A minibinder against Protein yippee-like from Petrosaviidae

The binder covers a strongly basic patch of Protein yippee-like from Petrosaviidae, where arginines and a lysine lie beside a loop of tyrosine, glycine and serine. Every structure and binding effect described here comes from computation, and none is an experimental observation.

Target sequence: MGLLFLERLEGEGVFRCRRCRVDAASKDAIISRDFYGRSGRAYLFDHVVNICLGPNEDRYLVTGLHTVNDIYCSCCQQILGWRYEKAYEQSQKYKEGKYILERARMVKDG

Starting binder, 67 residues: NKIKVDDLENELQDRVDAIFRRTGNPEIYKLVEAIANGDEEAEARLAKLFSPEDVEEARQIAREALQ

Predicted complex (target, then binder):
């Protein structure tokens, strides 16, 4: 067993895992705030840290079929959101490779 | 200075999310923000779209956002 390597984010507006408070994303990485998950408002980020990805799953979202990976906190394993692996509608392809974190799964400083 | 719903304290954010979870209606985020900023048309729209219980909770959240 090795030690968990955790990356730290600097500056104002850091979102952290609600359960264990490890850093997850900077507000500067937000692409859009107009997303929603099961738990409420969610933000689309182009960069996240200290996470692990689950397996690819196909989901029918309001905007059509997507292949996604669930996102888990690498420290405490709380589910945080999902990552878009593939968007099948052309208008949705800008999301590919980007990360959704649900606001209810995070806390924000600042 | 205008209130932004995305800048609310974590507890108030949780309460708006709870209304969304109960109703499935994402308009709650814009309506709470508008009410906190004094928008009278948003009050009428809130009452049209949400139950009396959720309307009262949204109003309370907006009042607390101003404190």
């Amino acid at each position: 067993m090795g030690l968990l390597f955790l990356e730290r984010l600097e500056g104002e507006g850091v979102f952290r895992c609600r359960r264990c408070r490890v850093d997850a994303a900077s507000k500067d990485a937000i692409i859009s705030r107009d997303f929603y998950g099961r738990s409420g408002r969610a933000y689309l980020f182009d960069h996240v840290v200290n996470i692990c990805l689950g397996p690819n799953e196909d989901r029918y979202l309001v905007t059509g079929l997507h292949t996604v990976n669930d996102i888990y906190c690498s420290c405490c394993q709380q589910i945080l959101g999902w990552r878009y692996e593939k968007a099948y509608e052309q208008s949705q392809k800008y999301k590919e490779g980007k990360y959704i974190l649900e606001r209810a799964r995070m806390v924000k400083d600042g | 200075n205008k209130i932004k719903v995305d800048d609310l304290e974590n507890e108030l954010q949780d309460r708006v999310d709870a209304i969304f979870r109960r109703t499935g209606n994402p308009e709650i985020y814009k309506l709470v923000e508008a009410i906190a900023n004094g928008d009278e048309e948003a009050e009428a729209r809130l009452a049209k779209l949400f139950s009396p219980e959720d309307v009262e909770e949204a109003r309370q959240i907006a009042r607390e956002a101003l404190q």

The binder meets this surface with its N-terminal loop and first two helices. Its Asp6, Asp7 and Asp14 pair with the target's Arg41, Lys108 and Arg18, respectively, and its Asn10 lies against Arg103, Val107 and Lys108. Further along, binder residues Asp17, Phe20, Arg21, Pro26 and Tyr29 line the target segment from Tyr36 to Arg41. All mutations are in the binder, and each round is compared with the running best, initially the starting design.

Round 1. p.Phe20Lys + p.Arg21Tyr is strongly disfavored by the calculation. In the starting design, Phe20 rests on the target's Tyr36 and Gly40, while Arg21 hydrogen-bonds to the backbone of target Ser39. The variant has no reliable placement, so its contacts are unknown. Glycine leaves a flat surface that probably suits a ring better than a charged chain, but either mutation could be responsible.

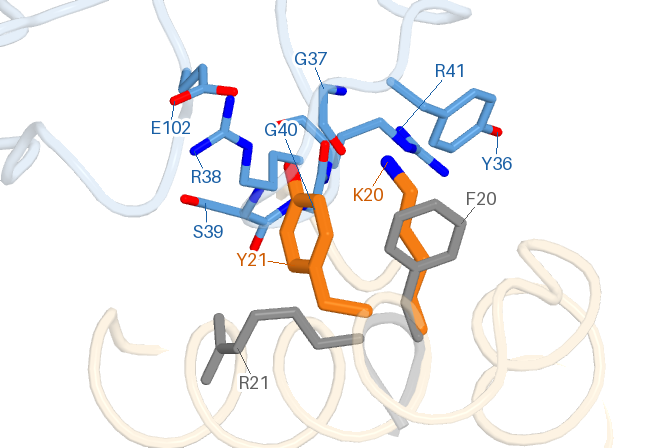
p.Phe20Lys + p.Arg21Tyr overlaid on the earlier pose near target Tyr36, Ser39 and Gly40, with old side chains gray, new ones orange and target residues blue. Only one of the repeated predictions is pictured each time, with dashes for its possible hydrogen bonds; the description keeps to bonds found in a majority of the models.

Round 2. p.Leu8Glu + p.Asp17Arg + p.Tyr29Phe is predicted to destabilize the complex severely, and no dependable pose emerges. Leu8 only grazes the target's Arg103, but Asp17 and Tyr29 both hydrogen-bond to the backbone of target Arg41. Phenylalanine lacks the tyrosine hydroxyl, and arginine brings positive charge to a basic surface; both are plausible costs.

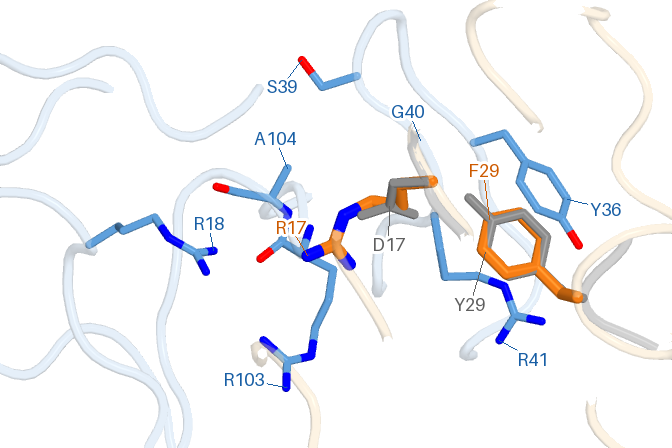
p.Asp17Arg and p.Tyr29Phe overlaid on the earlier pose, with target Tyr36, Gly40, Arg41 and Arg103.

Round 3. With p.Asp6Glu + p.Asn10Glu + p.Pro26Leu, the predicted complex is far less stable. Asp6 normally forms a salt bridge with the target's Arg41 and a hydrogen bond with its Tyr43. Asn10 bonds to target Arg103 and the Lys108 backbone, and Pro26 touches target Tyr36. The longer glutamates may overshoot these partners, though the variant's position is too uncertain to tell.

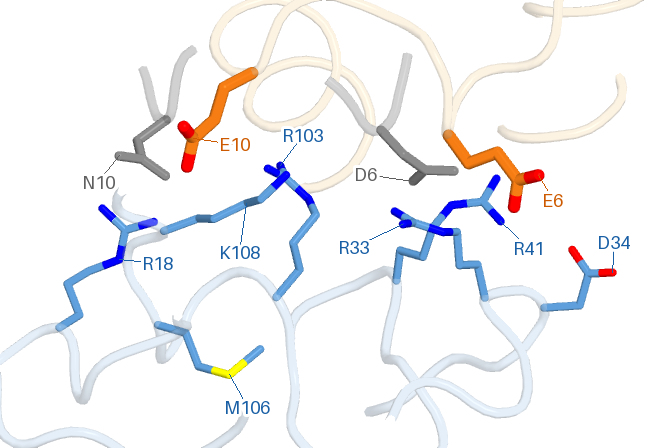
p.Asp6Glu and p.Asn10Glu among target Arg33, Arg41, Arg103 and Lys108.

Round 4. p.Arg21Lys is disfavored by the calculation. Arg21 lies against the target's Ser39 and bonds to its backbone, whereas the lysine variant cannot be placed with confidence. Since the charge is unchanged, the shape and hydrogen-bonding geometry of the side-chain tip seem to matter here.

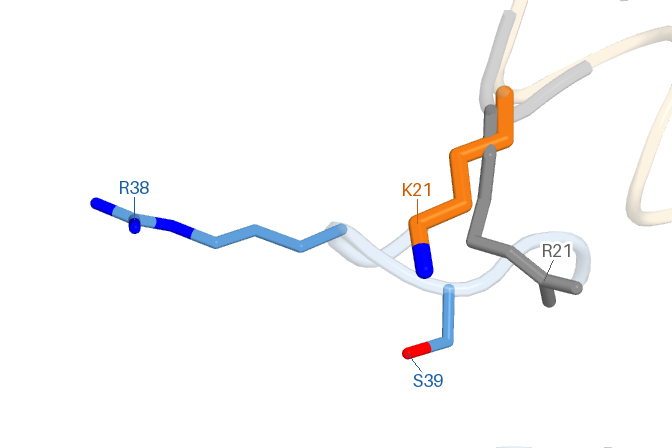
p.Arg21Lys beside target Arg38 and Ser39.

Round 5. The calculation weighs heavily against p.Asp17Arg + p.Phe20Ile and gives no trustworthy pose. Both original residues cover the target's Gly40. Branched isoleucine may fit there less well than a flat ring, and Arg17 may be repelled by nearby target arginines, but the two effects cannot be separated.

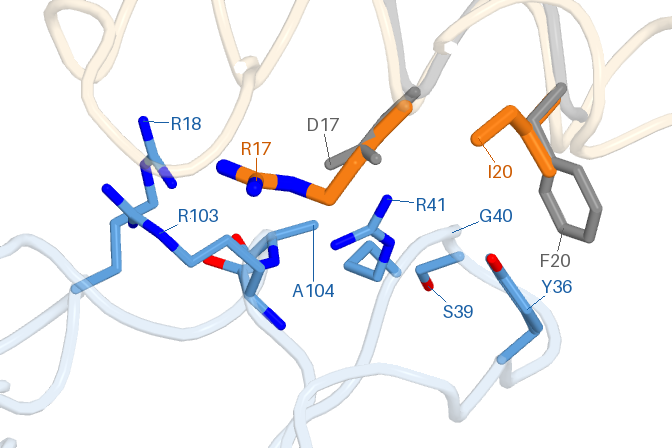
p.Asp17Arg + p.Phe20Ile overlaid on the earlier pose, near target Tyr36, Gly40, Arg41 and Arg103.

Round 6. p.Leu8Val + p.Asp14Phe is predicted to be highly destabilizing, with the binder's location left unresolved. Leu8 makes little contact, while Asp14 forms a salt bridge with the target's Arg18. Phenylalanine cannot supply that charge pairing, which makes it the likelier cause.

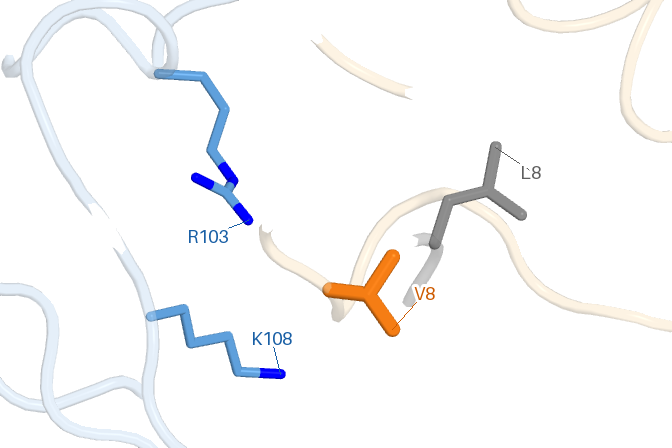
p.Leu8Val overlaid on the earlier pose, next to target Arg103 and Lys108.

Round 7. p.Asp14Glu + p.Phe20Trp + p.Tyr29Trp is strongly disfavored, and the model settles on no clear arrangement. These mutations preserve acidity opposite the target's Arg18 and aromatic character against its Tyr36, but each enlarges a side chain. Crowding around the target loop is one possibility, and Trp29 also lacks the tyrosine hydroxyl.

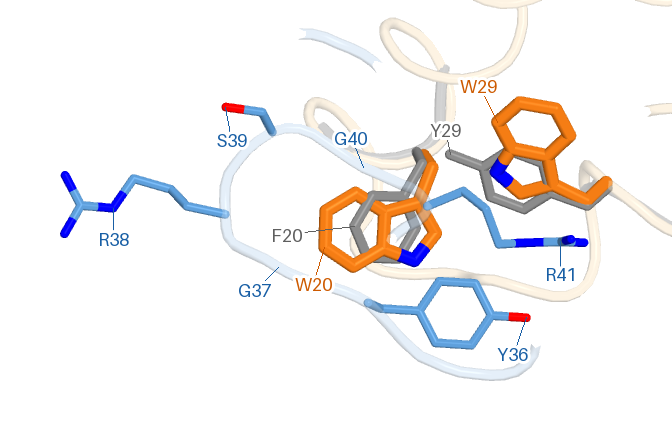
p.Phe20Trp and p.Tyr29Trp overlaid on the earlier pose, along the target segment from Tyr36 to Arg41.

Round 8. On its own, p.Asp17Lys is predicted to destabilize the complex greatly. Asp17 sits on the target's Gly40 and bonds to the Arg41 backbone; no credible pose is found with lysine. Together with the Arg17 variants, this suggests that a long, positive side chain is poorly suited to the space near target Arg41 and Arg103.

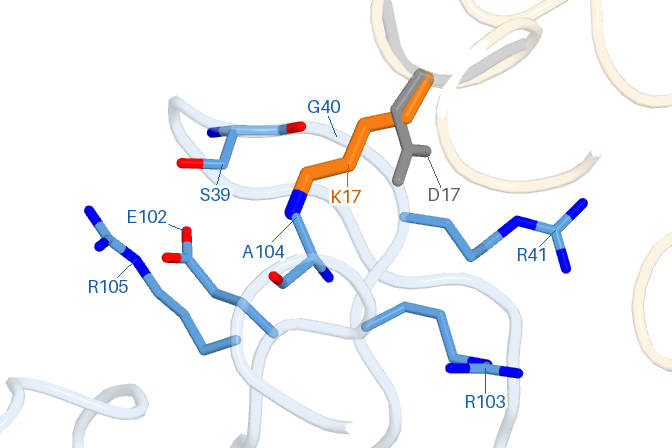
p.Asp17Lys overlaid on the earlier pose, with target Gly40, Arg41 and Arg103.

Round 9. p.Asn10Asp + p.Pro26Lys is strongly favored by the calculation and becomes the running best. Asn10's neutral contacts give way to salt bridges from Asp10 to the target's Arg103 and Lys108, while Lys26 rests on target Tyr36 as proline did. The binder's Asp14 and Asp17 also pair with Arg103, and its Leu8 backbone bonds to Lys108. Adding negative charge without extra length is an attractive explanation, although Lys26 may contribute.

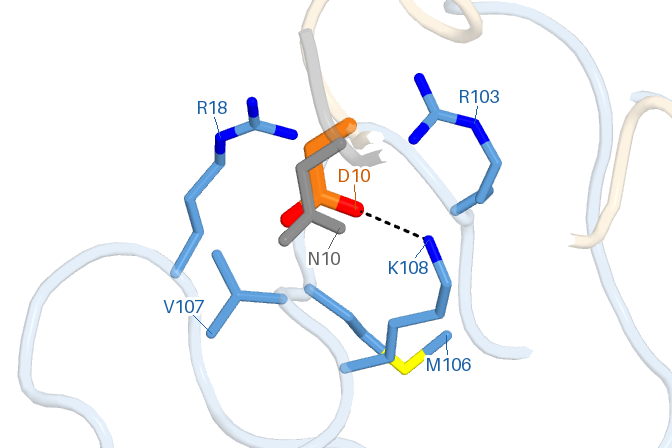
p.Asn10Asp with target Arg18, Arg103, Val107 and Lys108.

Round 10. p.Phe20Leu brings a large predicted destabilization and leaves the pose uncertain. Leucine is still hydrophobic, yet it lacks the broad face that Phe20 presents to the target's Tyr36 and Gly40. This isolated mutation suggests that the site needs a particular shape as well as a nonpolar surface.

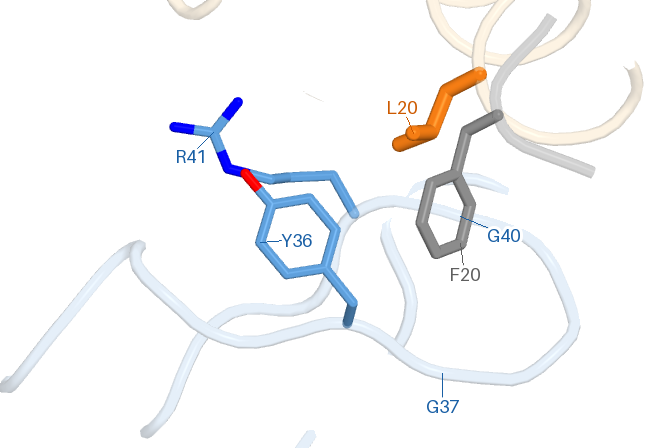
p.Phe20Leu near target Tyr36, Gly37, Gly40 and Arg41.

Round 11. p.Asp17Ser + p.Arg63Lys is predicted to stabilize the complex, and both mutations are carried forward. Ser17 only brushes target residues Ser39 to Arg41, giving up Asp17's backbone hydrogen bond and its salt bridge to Arg103. Position 63, in the fourth helix, has no lasting target contact either way. The binder's Asp10 gains packing on target Val107, but the Leu8 bond to Lys108 and the Asp14 pairing with Arg103 disappear. These contacts do not readily explain the gain.

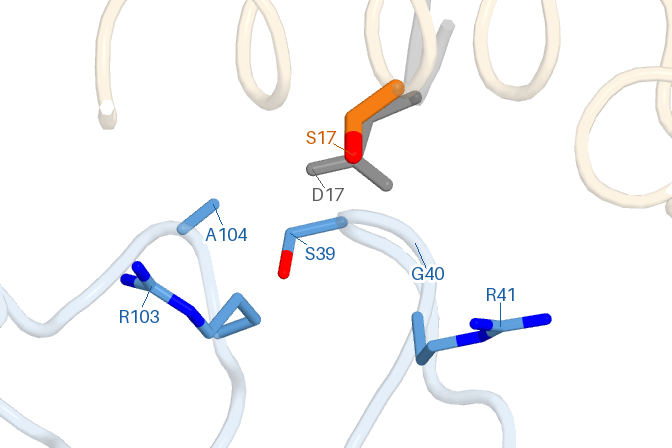
p.Asp17Ser with target Ser39, Gly40, Arg41 and Arg103.

Round 12. p.Asp7Glu + p.Gln13Arg + p.Tyr29His is heavily disfavored in the calculation, which yields no convincing pose. In the running best, Asp7 scarcely reaches the target's Lys108, and Gln13 hydrogen-bonds to target Arg103. Arg13 would set like charges together, while the shorter His29 may not reach the target's Arg41 backbone as tyrosine does.

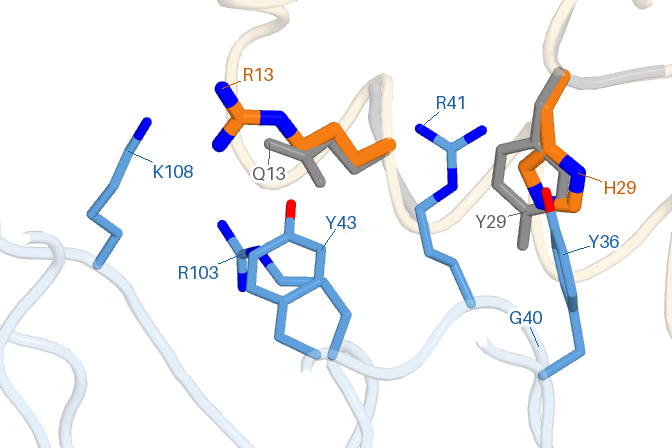
p.Gln13Arg and p.Tyr29His overlaid on the earlier pose, near target Tyr36, Arg41 and Arg103.

Round 13. For p.Phe20Trp + p.Tyr29Arg, the model predicts severe destabilization and cannot position the binder reliably. Both rings that meet the target's Tyr36 are replaced at once. Tryptophan may be too bulky, and arginine puts a positive charge beside target Arg41, but neither is tested alone.

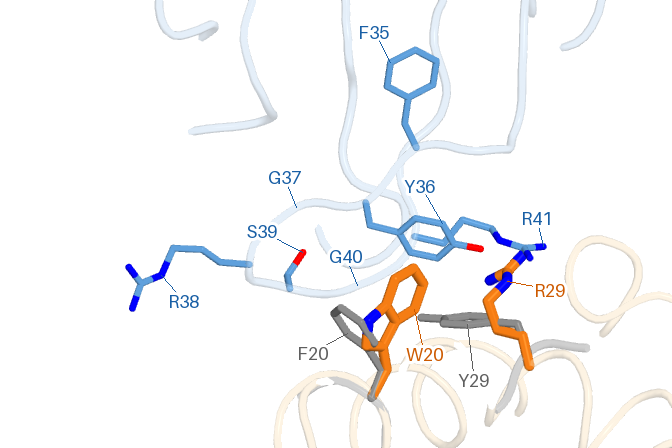
p.Phe20Trp + p.Tyr29Arg overlaid on the earlier pose, facing target Tyr36, Gly40 and Arg41.

Round 14. p.Ser17Thr + p.Lys26Arg is strongly disfavored by the calculation. Thr17 still skims the target's Ser39 and Gly40, though no longer Arg41, and Arg26 keeps the contact with target Tyr36. Threonine's branching can be awkward in a helix, but such small contact differences leave the size of the penalty unexplained.

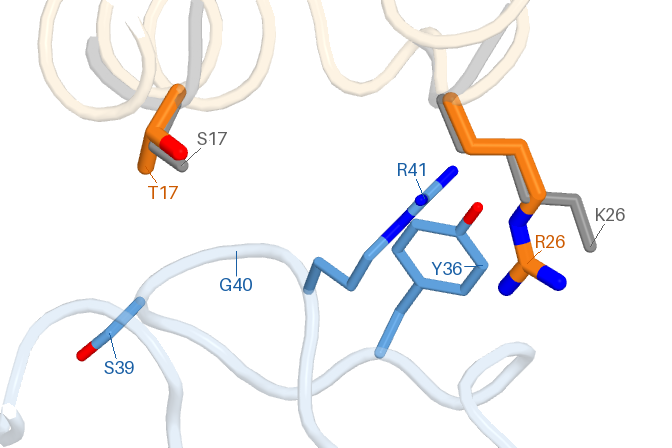
p.Ser17Thr + p.Lys26Arg with target Tyr36, Ser39, Gly40 and Arg41.

Round 15. p.Glu9Ser is favored by the calculation and joins the running best. Neither residue makes a persistent target contact, and a hydrogen bond from the binder's Asp6 backbone to target Lys108 is lost, so the interface offers no explanation. Position 9 immediately precedes the first helix, where serine might help by capping it.

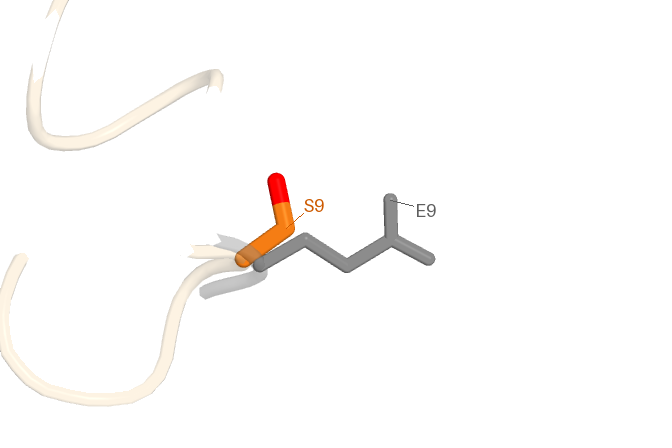
p.Glu9Ser, with no target residue close enough to be drawn.

Round 16. p.Asp10Asn + p.Gln13Asp is predicted to destabilize the complex substantially. Asn10 keeps its contacts with the target's Val107 and Lys108 but has only a hydrogen bond to Arg103 in place of the salt bridge. Asp13 now pairs with target Arg41 and Arg103. The binder's loop also shifts: Val5 meets Arg41, and Asp6 gains bonds to Arg33 and Lys108 while losing its hydrogen bond to Tyr43. The location of the acid apparently matters more than the abundance of salt bridges.

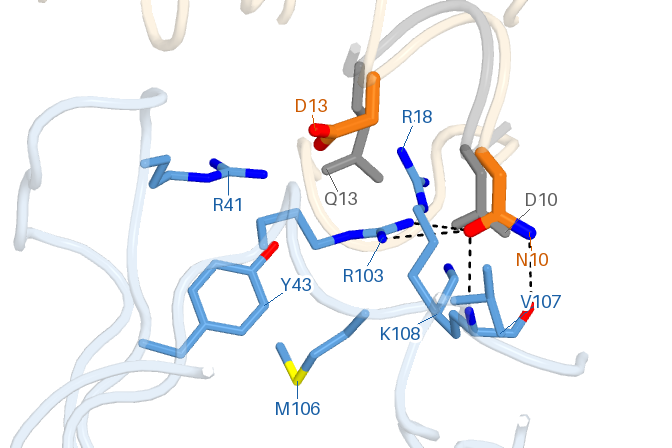
p.Asp10Asn + p.Gln13Asp among target Arg41, Tyr43, Arg103, Val107 and Lys108.

Round 17. The calculation strongly disfavors p.Ser17Asp + p.Lys26Glu + p.Tyr29Phe. Asp17 recovers its contacts with the target's Gly40, Arg41 and Arg103, the binder's Asp14 pairs with Arg103 again, and Glu26 still touches target Tyr36. However, Phe29 keeps its packing without the hydrogen bond to the Arg41 backbone, and the binder's Asp10 loses contact with Val107 and the Lys108 backbone. These losses may outweigh the added charge pairs.

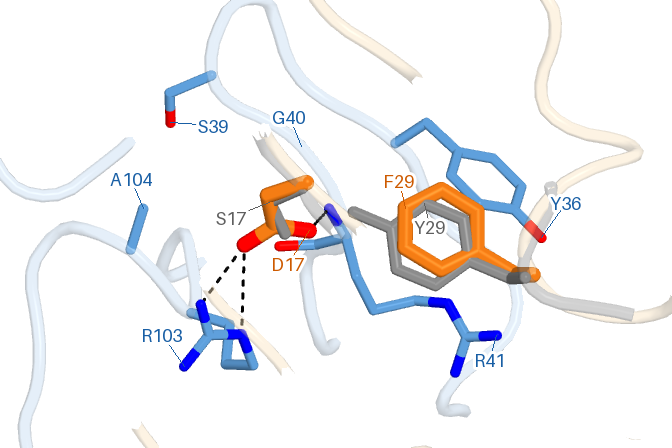
p.Ser17Asp and p.Tyr29Phe with target Tyr36, Gly40, Arg41 and Arg103.

Round 18. p.Asp6Ala + p.Lys26Ala makes the predicted complex much less stable, with no well-defined pose. Alanine can reproduce neither Asp6's salt bridge to the target's Arg41 nor its hydrogen bond to Tyr43, and it offers target Tyr36 less surface than Lys26 does. Losing the polar anchor seems the larger cost, though it is not isolated.

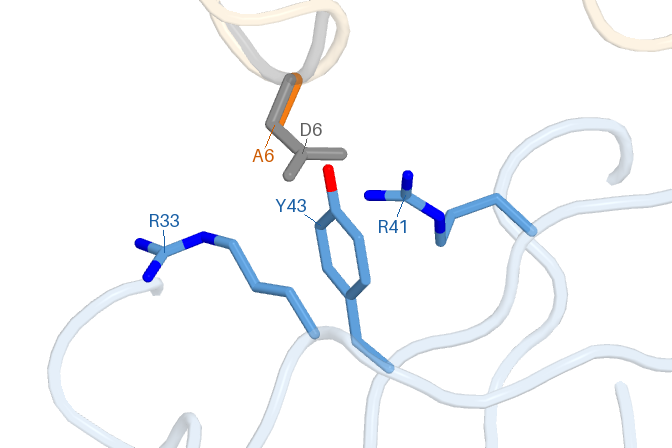
p.Asp6Ala overlaid on the earlier pose, beside target Arg33, Arg41 and Tyr43.

Round 19. p.Gln13Met + p.Arg21Gln + p.Gln60Arg is predicted to stabilize the complex and is retained. Met13 lies against the target's Arg103 without the hydrogen bond that glutamine made. Gln21 preserves Arg21's packing and backbone bond at target Ser39 while removing a positive charge near a basic surface. Position 60 stays out of steady contact. The backbones of binder Asp7 and Leu8 now bond to target Lys108, and binder Tyr29 gains contact with Gly40. No single mutation can be credited.

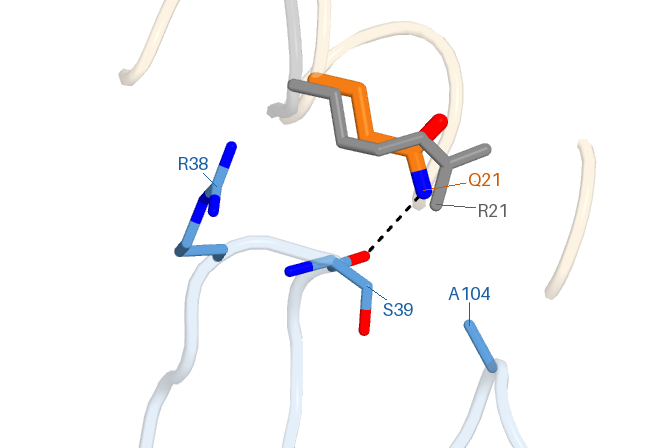
p.Arg21Gln with target Arg38, Ser39 and Ala104.

The best design overall is the one from round 19, carrying p.Glu9Ser + p.Asn10Asp + p.Gln13Met + p.Asp17Ser + p.Arg21Gln + p.Pro26Lys + p.Gln60Arg + p.Arg63Lys. The calculation strongly favors it over the starting design and models its interface with confidence.

Final binder: NKIKVDDLSDELMDRVSAIFQRTGNKEIYKLVEAIANGDEEAEARLAKLFSPEDVEEARRIAKEALQ

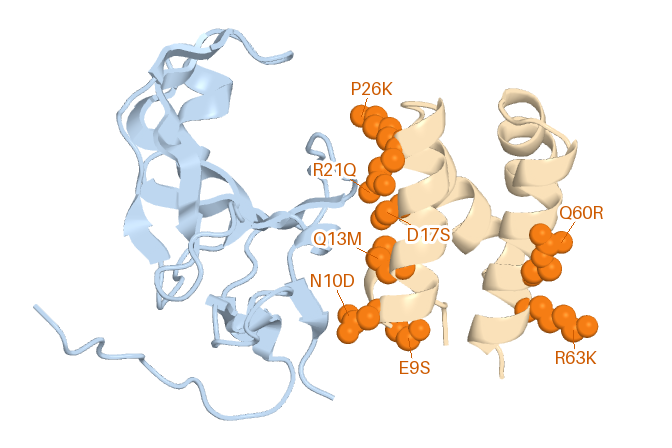
The whole final complex, with the target pale blue, the binder pale orange and side chains that differ from the start shown as orange spheres.

Against this target, the predictions favor short acids at particular binder positions: Asp6 against the target's Arg33, Arg41 and Tyr43, Asp10 against Arg103, Val107 and Lys108, and Asp14 against Arg18. The binder's loop backbone at positions 7 and 8 adds hydrogen bonds to Lys108, and serine is preferred to glutamate at position 9. Over the target segment from Tyr36 to Arg41, the predictions favor phenylalanine at binder position 20 and tyrosine at 29, which combines packing with a backbone hydrogen bond. The favored combinations also have methionine at 13 against target Arg103, a small serine at 17, glutamine at 21 bonding to target Ser39, and lysine at 26 on target Tyr36, although none of these is tested alone.

The clearest things to avoid, according to the predictions, are lysine at binder positions 17 and 21 and leucine at 20, each disfavored in isolation. Variants that enlarge the aromatic rings, replace Tyr29, or alter Asp6 or Asp14 are also disfavored, but always alongside other mutations. Extra salt bridges are no guarantee of a predicted gain, even on this basic surface.